User: The target is an ACB domain-containing protein, and the binder is a nanobody, numbered sequentially along its chain.

Target sequence: MSLDNRFQKVADEIRRLKTKPDDEDLLEIYGLYKQATMGDINRDRSLLSIEDLKGRAKWEAWHLMKGIKQDEAKEQYIYKAQKLIEEIGLK

Starting nanobody: QVQLQESGGGLVQAGGSLRLSCVASGRSSRSASRVWFRQAPGKERKFVAAIIGRFTEYAESVKGRFTISRDNAKNTVHLQMNSLKPEDTAVYYCHSISFSDEEDYWGKGTQVTVSS

Folding the sequences together gives this model.
Amino acid sequence: MSLDNRFQKVADEIRRLKTKPDDEDLLEIYGLYKQATMGDINRDRSLLSIEDLKGRAKWEAWHLMKGIKQDEAKEQYIYKAQKLIEEIGLK
Amino acid sequence: QVQLQESGGGLVQAGGSLRLSCVASGRSSRSASRVWFRQAPGKERKFVAAIIGRFTEYAESVKGRFTISRDNAKNTVHLQMNSLKPEDTAVYYCHSISFSDEEDYWGKGTQVTVSS
Repeated sequence: MSLDNRFQKVADEIRRLKTKPDDEDLLEIYGLYKQATMGDINRDRSLLSIEDLKGRAKWEAWHLMKGIKQDEAKEQYIYKAQKLIEEIGLK
Repeated sequence: QVQLQESGGGLVQAGGSLRLSCVASGRSSRSASRVWFRQAPGKERKFVAAIIGRFTEYAESVKGRFTISRDNAKNTVHLQMNSLKPEDTAVYYCHSISFSDEEDYWGKGTQVTVSS
């Protein structure tokens, strides 16, 4: 199975977790997903309102992945997603 | 459903310290993101501090004086408030938010009064 097919498979499966992961895991998986699909973040944090707390946390989670190549981010995403699936289970 | 209980408010002299706690109970037993807001009489509710996953954020007016932290073992978020000023006087509200939930929960608030 190709890297892209493996990546998409776990991305679909994550939406079927029995229970939601905690916010730390959700933000990590979000950051890896954005890095994998879009590459390095190119938005200024200063354009987000202080009141957009979820948006700022998402920005930080994606920014943390800066410099990771997209294919490497796909591999890291797959690894993290599989660990969550093993720990939580699918519907 | 999630229930939030704030505690730790009270009367304190300027320059003093207080530590607020926000305990989550009900179906939310995990480390969830928490936000502290405050509301002075006749004013709008204003953002104070947040802990969202591993990230923290502070209103400019409290940076360096307030510290938000999480105690995962007790499903509790704390707000350590040092160097308190009369303008910190307000009802402090804990707010539970989650990226995977559609519903937000609010506590009933705890009064903080800073006298000069």

Advisor: Every structure and change in binding described here is computed, not measured.

User: Would S98F, in CDR3, likely compromise the nanobody's hold on the target?

Advisor: Unlikely; the predicted hold stays about the same. Ser98 makes a backbone hydrogen bond to the target's Lys54, whereas Phe98 only grazes target Asp23 and Lys54. The binder's Phe99 gains a backbone hydrogen bond to Asp23, which may offset the loss. The starting design remains the reference.

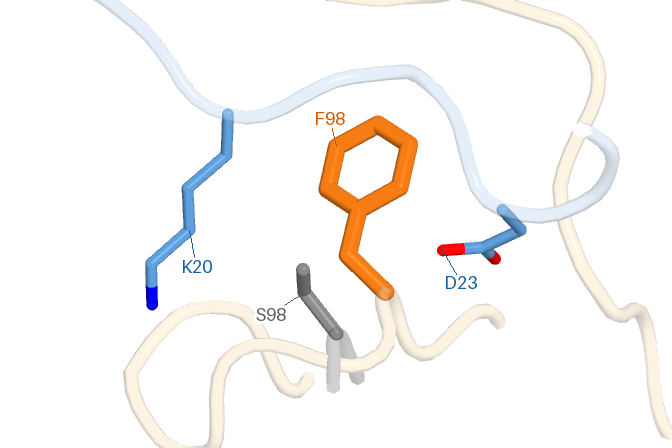
S98F near target Lys20 and Asp23, with the old side chain gray, the new one orange and target residues blue. Only one of the repeated predictions is pictured each time, with dashes for its possible hydrogen bonds; the discussion ignores those that don't recur across predictions.

User: Is I97Q, also in CDR3, beneficial, detrimental or neutral?

Advisor: Detrimental, as predicted. Ile97 rests against the target's Lys54, and with glutamine the complex cannot be modelled reliably. A polar amide may be a poor substitute for a branched hydrocarbon beside lysine's long carbon chain. Ile97 stays.

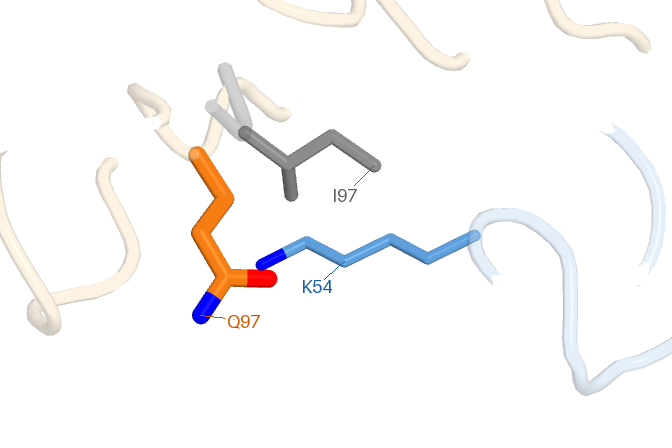
I97Q laid onto the reference pose, beside target Lys54.

User: Suppose S33H in CDR1 were introduced along with S98D and F99E. What would happen to binding?

Advisor: It would probably weaken, and no dependable pose emerges. In the reference, Ser33 hydrogen-bonds to target Asp23, Ser98 bonds to target Lys54, and Phe99 lies against target Asp23, Leu27, Lys54 and Lys58. New acids near Asp23 could be repelled, but no single swap can be blamed. None is kept.

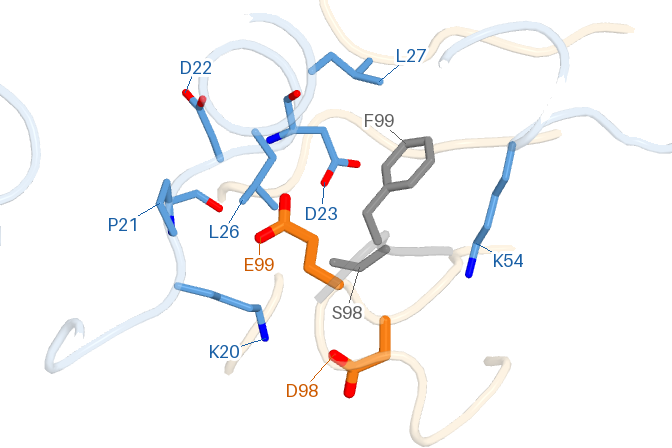
F99E and S98D laid onto the reference pose, near target Lys20, Asp23, Leu27 and Lys54.

User: Is binding worse or better with I52T, in CDR2?

Advisor: Worse, by prediction. Ile52 makes nonpolar contact with the target's Leu53 and Ala57, and the threonine variant has no trustworthy pose. A shorter, more polar side chain presumably covers this hydrophobic patch less well. Ile52 stays.

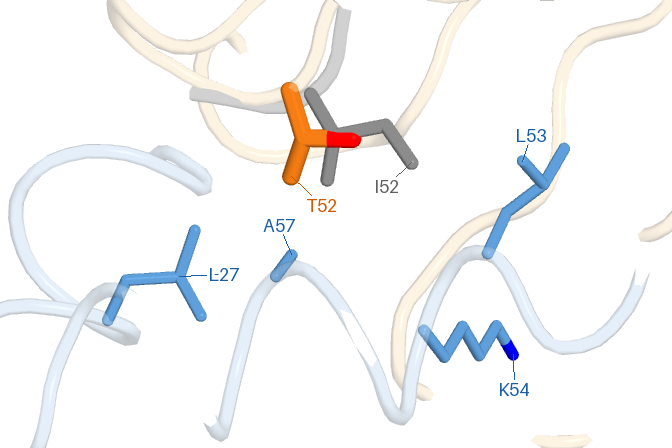
I52T laid onto the reference pose, with target Leu27, Leu53, Lys54 and Ala57.

User: Is it true that E57F, in CDR2, would leave binding unaffected?

Advisor: No, predicted binding rises. The binder's Glu57 forms salt bridges with target Arg45 and Arg56 and touches Ile50. Phe57 instead lies across target Arg56, Ala57 and Glu60, while the binder's Phe55 loses contact with that alanine. Exposed salt bridges compete with water, so covering the helix with a ring may be worth more. This variant becomes the reference.

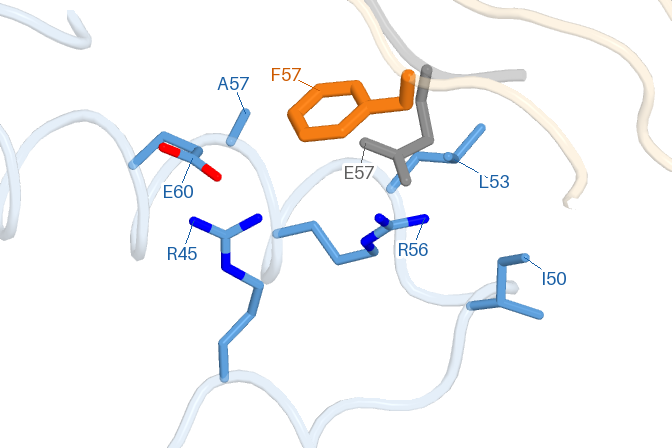
E57F with target Arg45, Ile50, Arg56, Ala57 and Glu60.

User: Would F99V make the binder better?

Advisor: Probably, yes; predicted binding improves. Phe99 touches target Asp23, Leu27, Lys54 and Lys58. Val99 gives up the lysines, sits against Asp23, Leu26 and Leu27, and makes a backbone hydrogen bond to Asp23. The binder's Asp101 also gains a salt bridge with target Lys20 and a backbone hydrogen bond to Lys54. The smaller side chain seems to let CDR3 settle more snugly. Val99 joins Phe57 in the reference.

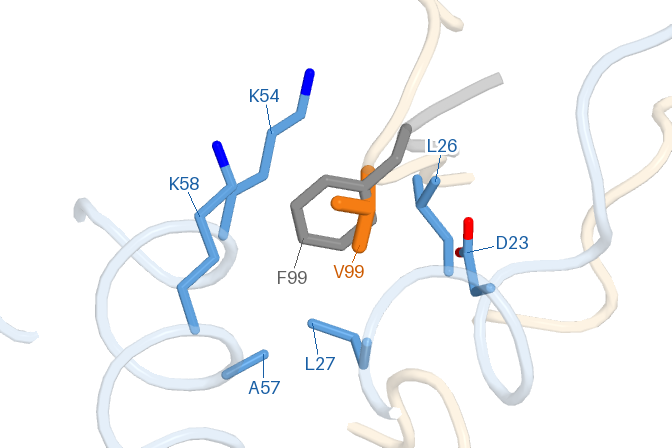
F99V among target Asp23, Leu26, Leu27, Lys54 and Lys58.

User: Would F57I be likely to loosen the hold on the target?

Advisor: Yes, the modelled hold loosens. Ile57 touches target Leu53 and Arg56 but misses Ala57 and Glu60, which the ring reaches. Hydrophobicity alone does not appear to be enough here, and Phe57 stays.

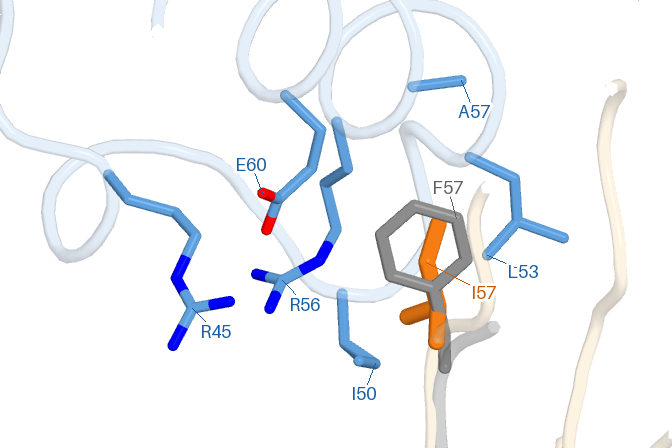
F57I with target Leu53, Arg56, Ala57 and Glu60.

User: Which label fits G53I, in CDR2: beneficial, detrimental or neutral?

Advisor: Strongly detrimental, in the prediction. The binder's Gly53 just brushes target Asp23, Glu24 and Leu27, and isoleucine leaves no credible pose. There may be no room for a side chain, or the loop may need a backbone shape that glycine adopts easily. Gly53 stays.

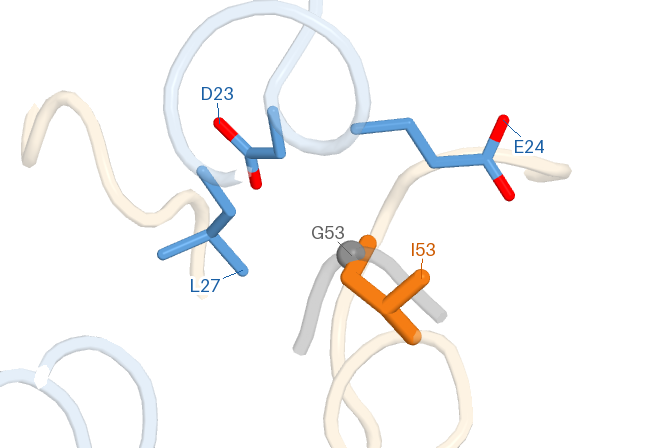
G53I beside target Asp23, Glu24 and Leu27.

User: If the binder carried F57M, what would happen to its binding?

Advisor: It would probably weaken. Met57 keeps target Arg56 and Ala57 but loses Glu60, and the binder's Ala50 comes away from target Leu53. Neither methionine nor isoleucine reaches Glu60, suggesting that the broad, flat ring suits this surface. Phe57 stays.

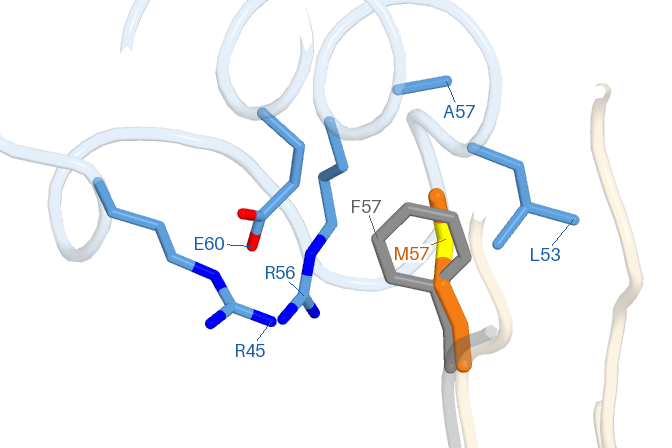
F57M with target Leu53, Arg56, Ala57 and Glu60.

User: Does S33R make binding worse or better?

Advisor: Far worse, as computed. Ser33 hydrogen-bonds to the target's Asp23, and the arginine variant cannot be placed with confidence. Although its charge complements the aspartate, arginine is probably too large for a spot that a small hydroxyl serves. Ser33 stays.

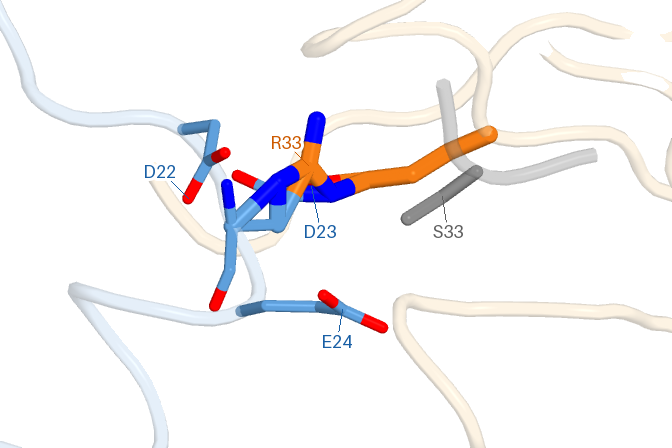
S33R near target Asp22, Asp23 and Glu24.

User: Would S31H and A32R in CDR1, together with S100A in CDR3, leave binding unaffected?

Advisor: No, binding is expected to rise. Ser31 hydrogen-bonds to target Asp23, while His31 rests on Asp22 and bonds to Asp23 backbone to backbone. Ala32 has no lasting target contact, and Arg32 only skims Asp23. Ala100 leans on target Lys20, as serine does. A closer fit to this acidic stretch may help, though the credit cannot be divided. All three swaps enter the reference.

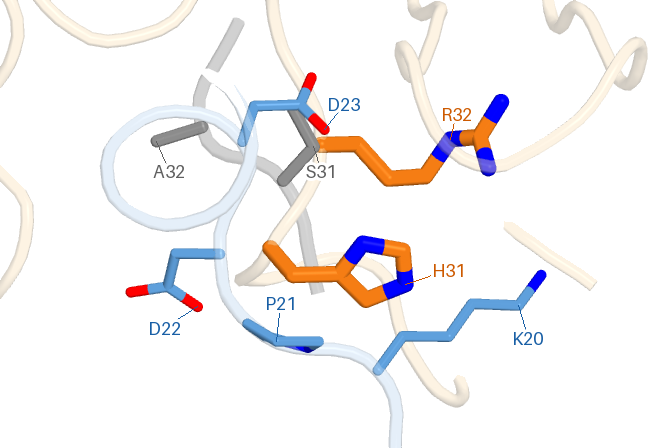
S31H and A32R along target Lys20, Pro21, Asp22 and Asp23.

User: Would H31R with D101N improve the binder?

Advisor: Probably, yes; the pair is predicted to bind better. Arg31 retains histidine's contacts with target Asp22 and Asp23, extends along Lys20 and Pro21, and hydrogen-bonds to the backbone of Lys20. Asn101 gives up aspartate's salt bridge with Lys20 and hydrogen-bonds to target Lys54, in place of a backbone bond there. Arginine's reach plausibly helps, but this variant does not separate the swaps. Both are carried forward.

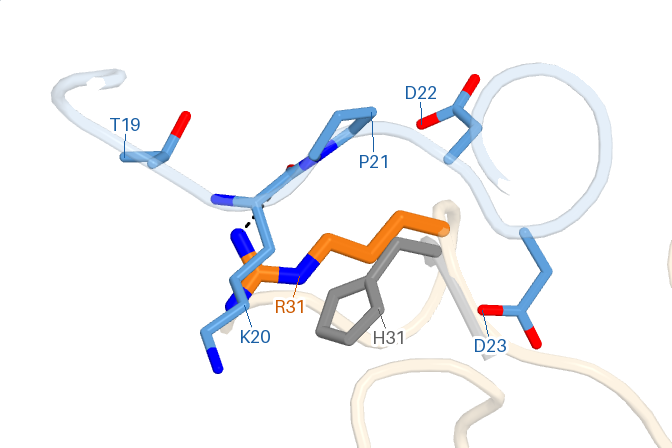
H31R along target Thr19, Lys20, Pro21, Asp22 and Asp23.

User: Would R32L with G53S likely compromise the hold?

Advisor: Yes, the predicted hold is much weaker. Leu32 loses arginine's light contact with target Asp23, and the binder's Ser53 grazes only Glu24 and Leu27. Arg31 gains a salt bridge with target Asp22 but loses its packing there and its hydrogen bonds to the Lys20 and Asp23 backbones. Asn101 adds a backbone bond to target Lys54. Either swap could be shifting CDR1, and both are dropped.

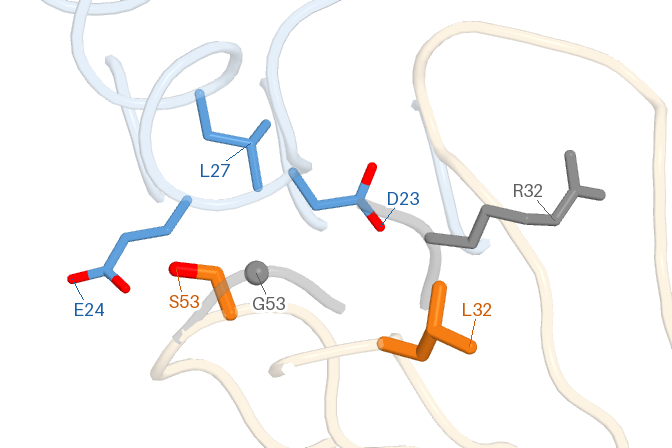
G53S and R32L near target Asp23, Glu24 and Leu27.

User: Is R32Q beneficial, detrimental or neutral?

Advisor: It is predicted to be detrimental. Gln32 brushes target Asp23 much as Arg32 does, so the contacts do not explain the drop. Longer-range attraction between arginine and this acidic region is one possibility. Arg32 stays.

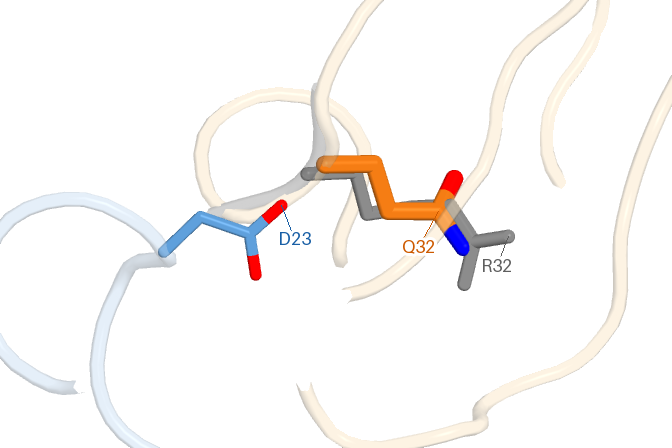
R32Q beside target Asp23.

User: Suppose R32Y were introduced. How would binding respond?

Advisor: It would probably weaken. Tyr32 also makes only glancing contact with target Asp23, and the binder's Ile97 regains its packing against target Lys54. Again the contacts offer no clear cause, though tyrosine, like glutamine, removes the positive charge. The reference is unchanged.

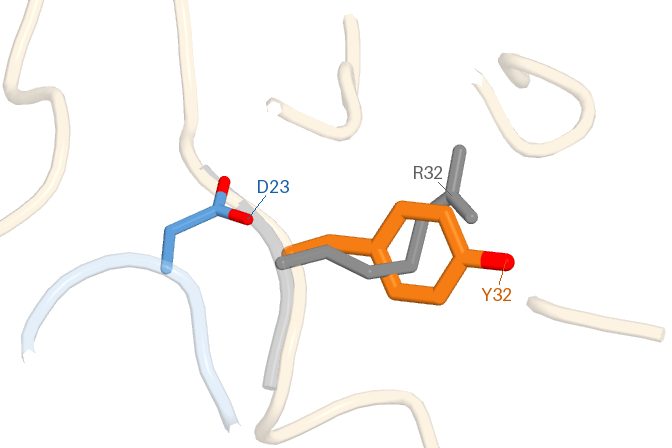
R32Y beside target Asp23.

User: Is binding worse or better with F55L in CDR2, plus I97V and S98G?

Advisor: Much worse, by prediction, with no reliable pose. In the reference, Phe55 spans target Leu27, Ala57, Glu60 and Ala61, Ile97 lightly touches target Asp23 and Lys54, and Ser98 makes its backbone bond to Lys54. Losing the ring could uncover that patch, and glycine could slacken CDR3, but the effects cannot be separated. None is kept.

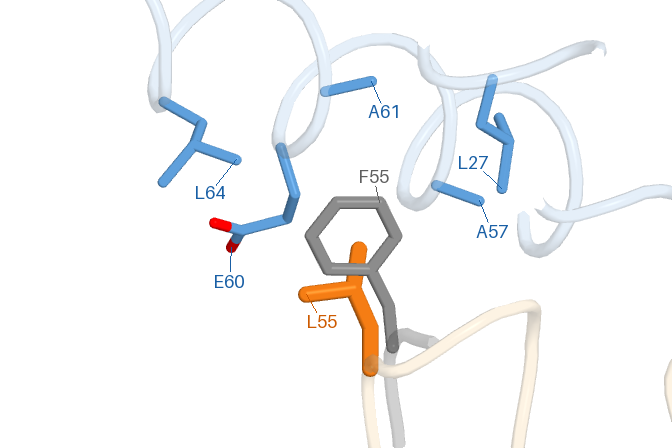
F55L laid onto the reference pose, with target Leu27, Ala57, Glu60, Ala61 and Leu64.

User: Is it true that A100P would leave binding as it is?

Advisor: No, computed binding drops sharply. Ala100 rests on target Lys20 and makes a backbone hydrogen bond to it. Pro100 touches Lys20 and Leu26 but loses that bond, and the binder's Arg31 loses its bonds to the Lys20 and Asp23 backbones. Proline lacks a backbone NH and stiffens the loop, either of which could disturb this network. Ala100 stays.

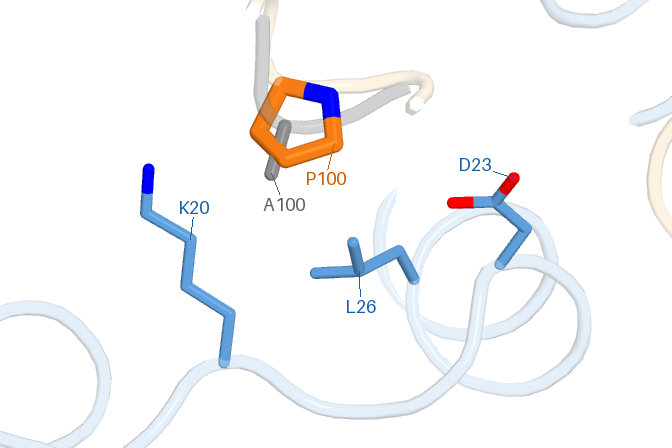
A100P with target Lys20, Asp23 and Leu26.

User: Would R31Y make the binder better?

Advisor: Probably not; it looks worse in the prediction. Tyr31 keeps the contact with target Asp22 and the backbone bond with Asp23, but loses Lys20 and Pro21. The binder's Ala100 also loses its hydrogen bond to Lys20. This suggests that arginine's long, hydrogen-bonding side chain helps secure the target loop. Arg31 stays.

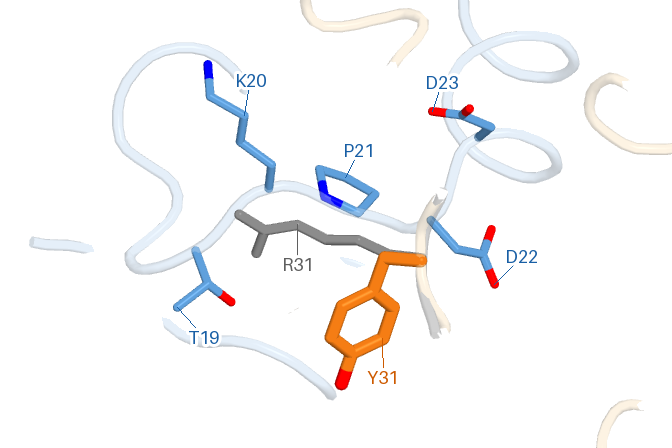
R31Y along target Lys20, Pro21, Asp22 and Asp23.

User: Would G53P be likely to undermine the hold on the target?

Advisor: Yes, the modelled hold weakens greatly. The binder's Pro53 presses on target Asp23 and Glu24, which glycine only skims. Meanwhile, Arg31 loses its hydrogen bond to the target's Lys20 backbone, and Asn101 loses its bond to target Lys54. Every variant replacing this glycine fares much worse, consistent with tight space or a special backbone shape. Gly53 stays.

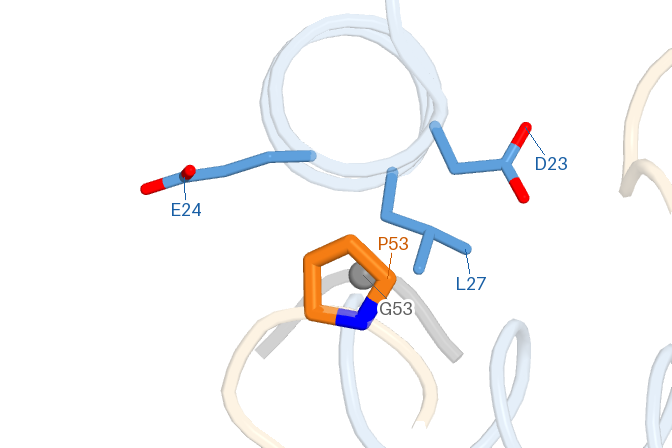
G53P beside target Asp23, Glu24 and Leu27.

User: Which design is best overall?

Advisor: The reference carrying S31R, A32R, E57F, F99V, S100A and D101N. It is predicted to bind far better than the starting nanobody, with a confidently modelled interface.

Final sequence: QVQLQESGGGLVQAGGSLRLSCVASGRSSRRRSRVWFRQAPGKERKFVAAIIGRFTFYAESVKGRFTISRDNAKNTVHLQMNSLKPEDTAVYYCHSISVANEEDYWGKGTQVTVSS

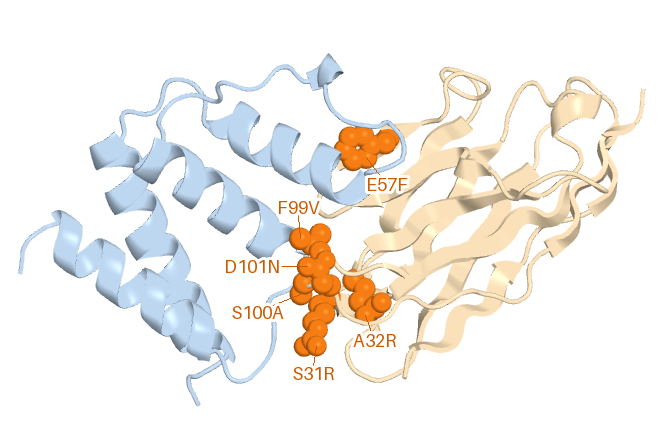
The whole final complex, with the target pale blue, the binder pale orange and side chains that differ from the start as orange spheres.

User: What does this target want from a binder?

Advisor: The predictions favor nonpolar cover for its helices. The binder's Val35, Phe47, Ala50 and Ile52 gather around target Leu53, and compact Val99 fits against target Leu26 and Leu27. Phe55 and Phe57 lie across the helix bearing target Ala57 and Glu60. At binder position 57, the ring does better than glutamate, isoleucine or methionine.

Along the target's Lys20 to Asp23 stretch, they favor hydrogen bonds, many involving backbone. The binder supplies these through long Arg31, small Ser33, and the backbones of Val99 and Ala100, while Ser98 and Asn101 bond to target Lys54. Arginine is also preferred at binder position 32, possibly for its charge.

They argue against replacing the binder's Gly53, putting a bulky residue like arginine at 33 or proline at 100, and making Ile52 or Ile97 polar. An added salt bridge or extra packing is not expected to pay when it comes at the cost of the hydrogen bonds to the target's loop.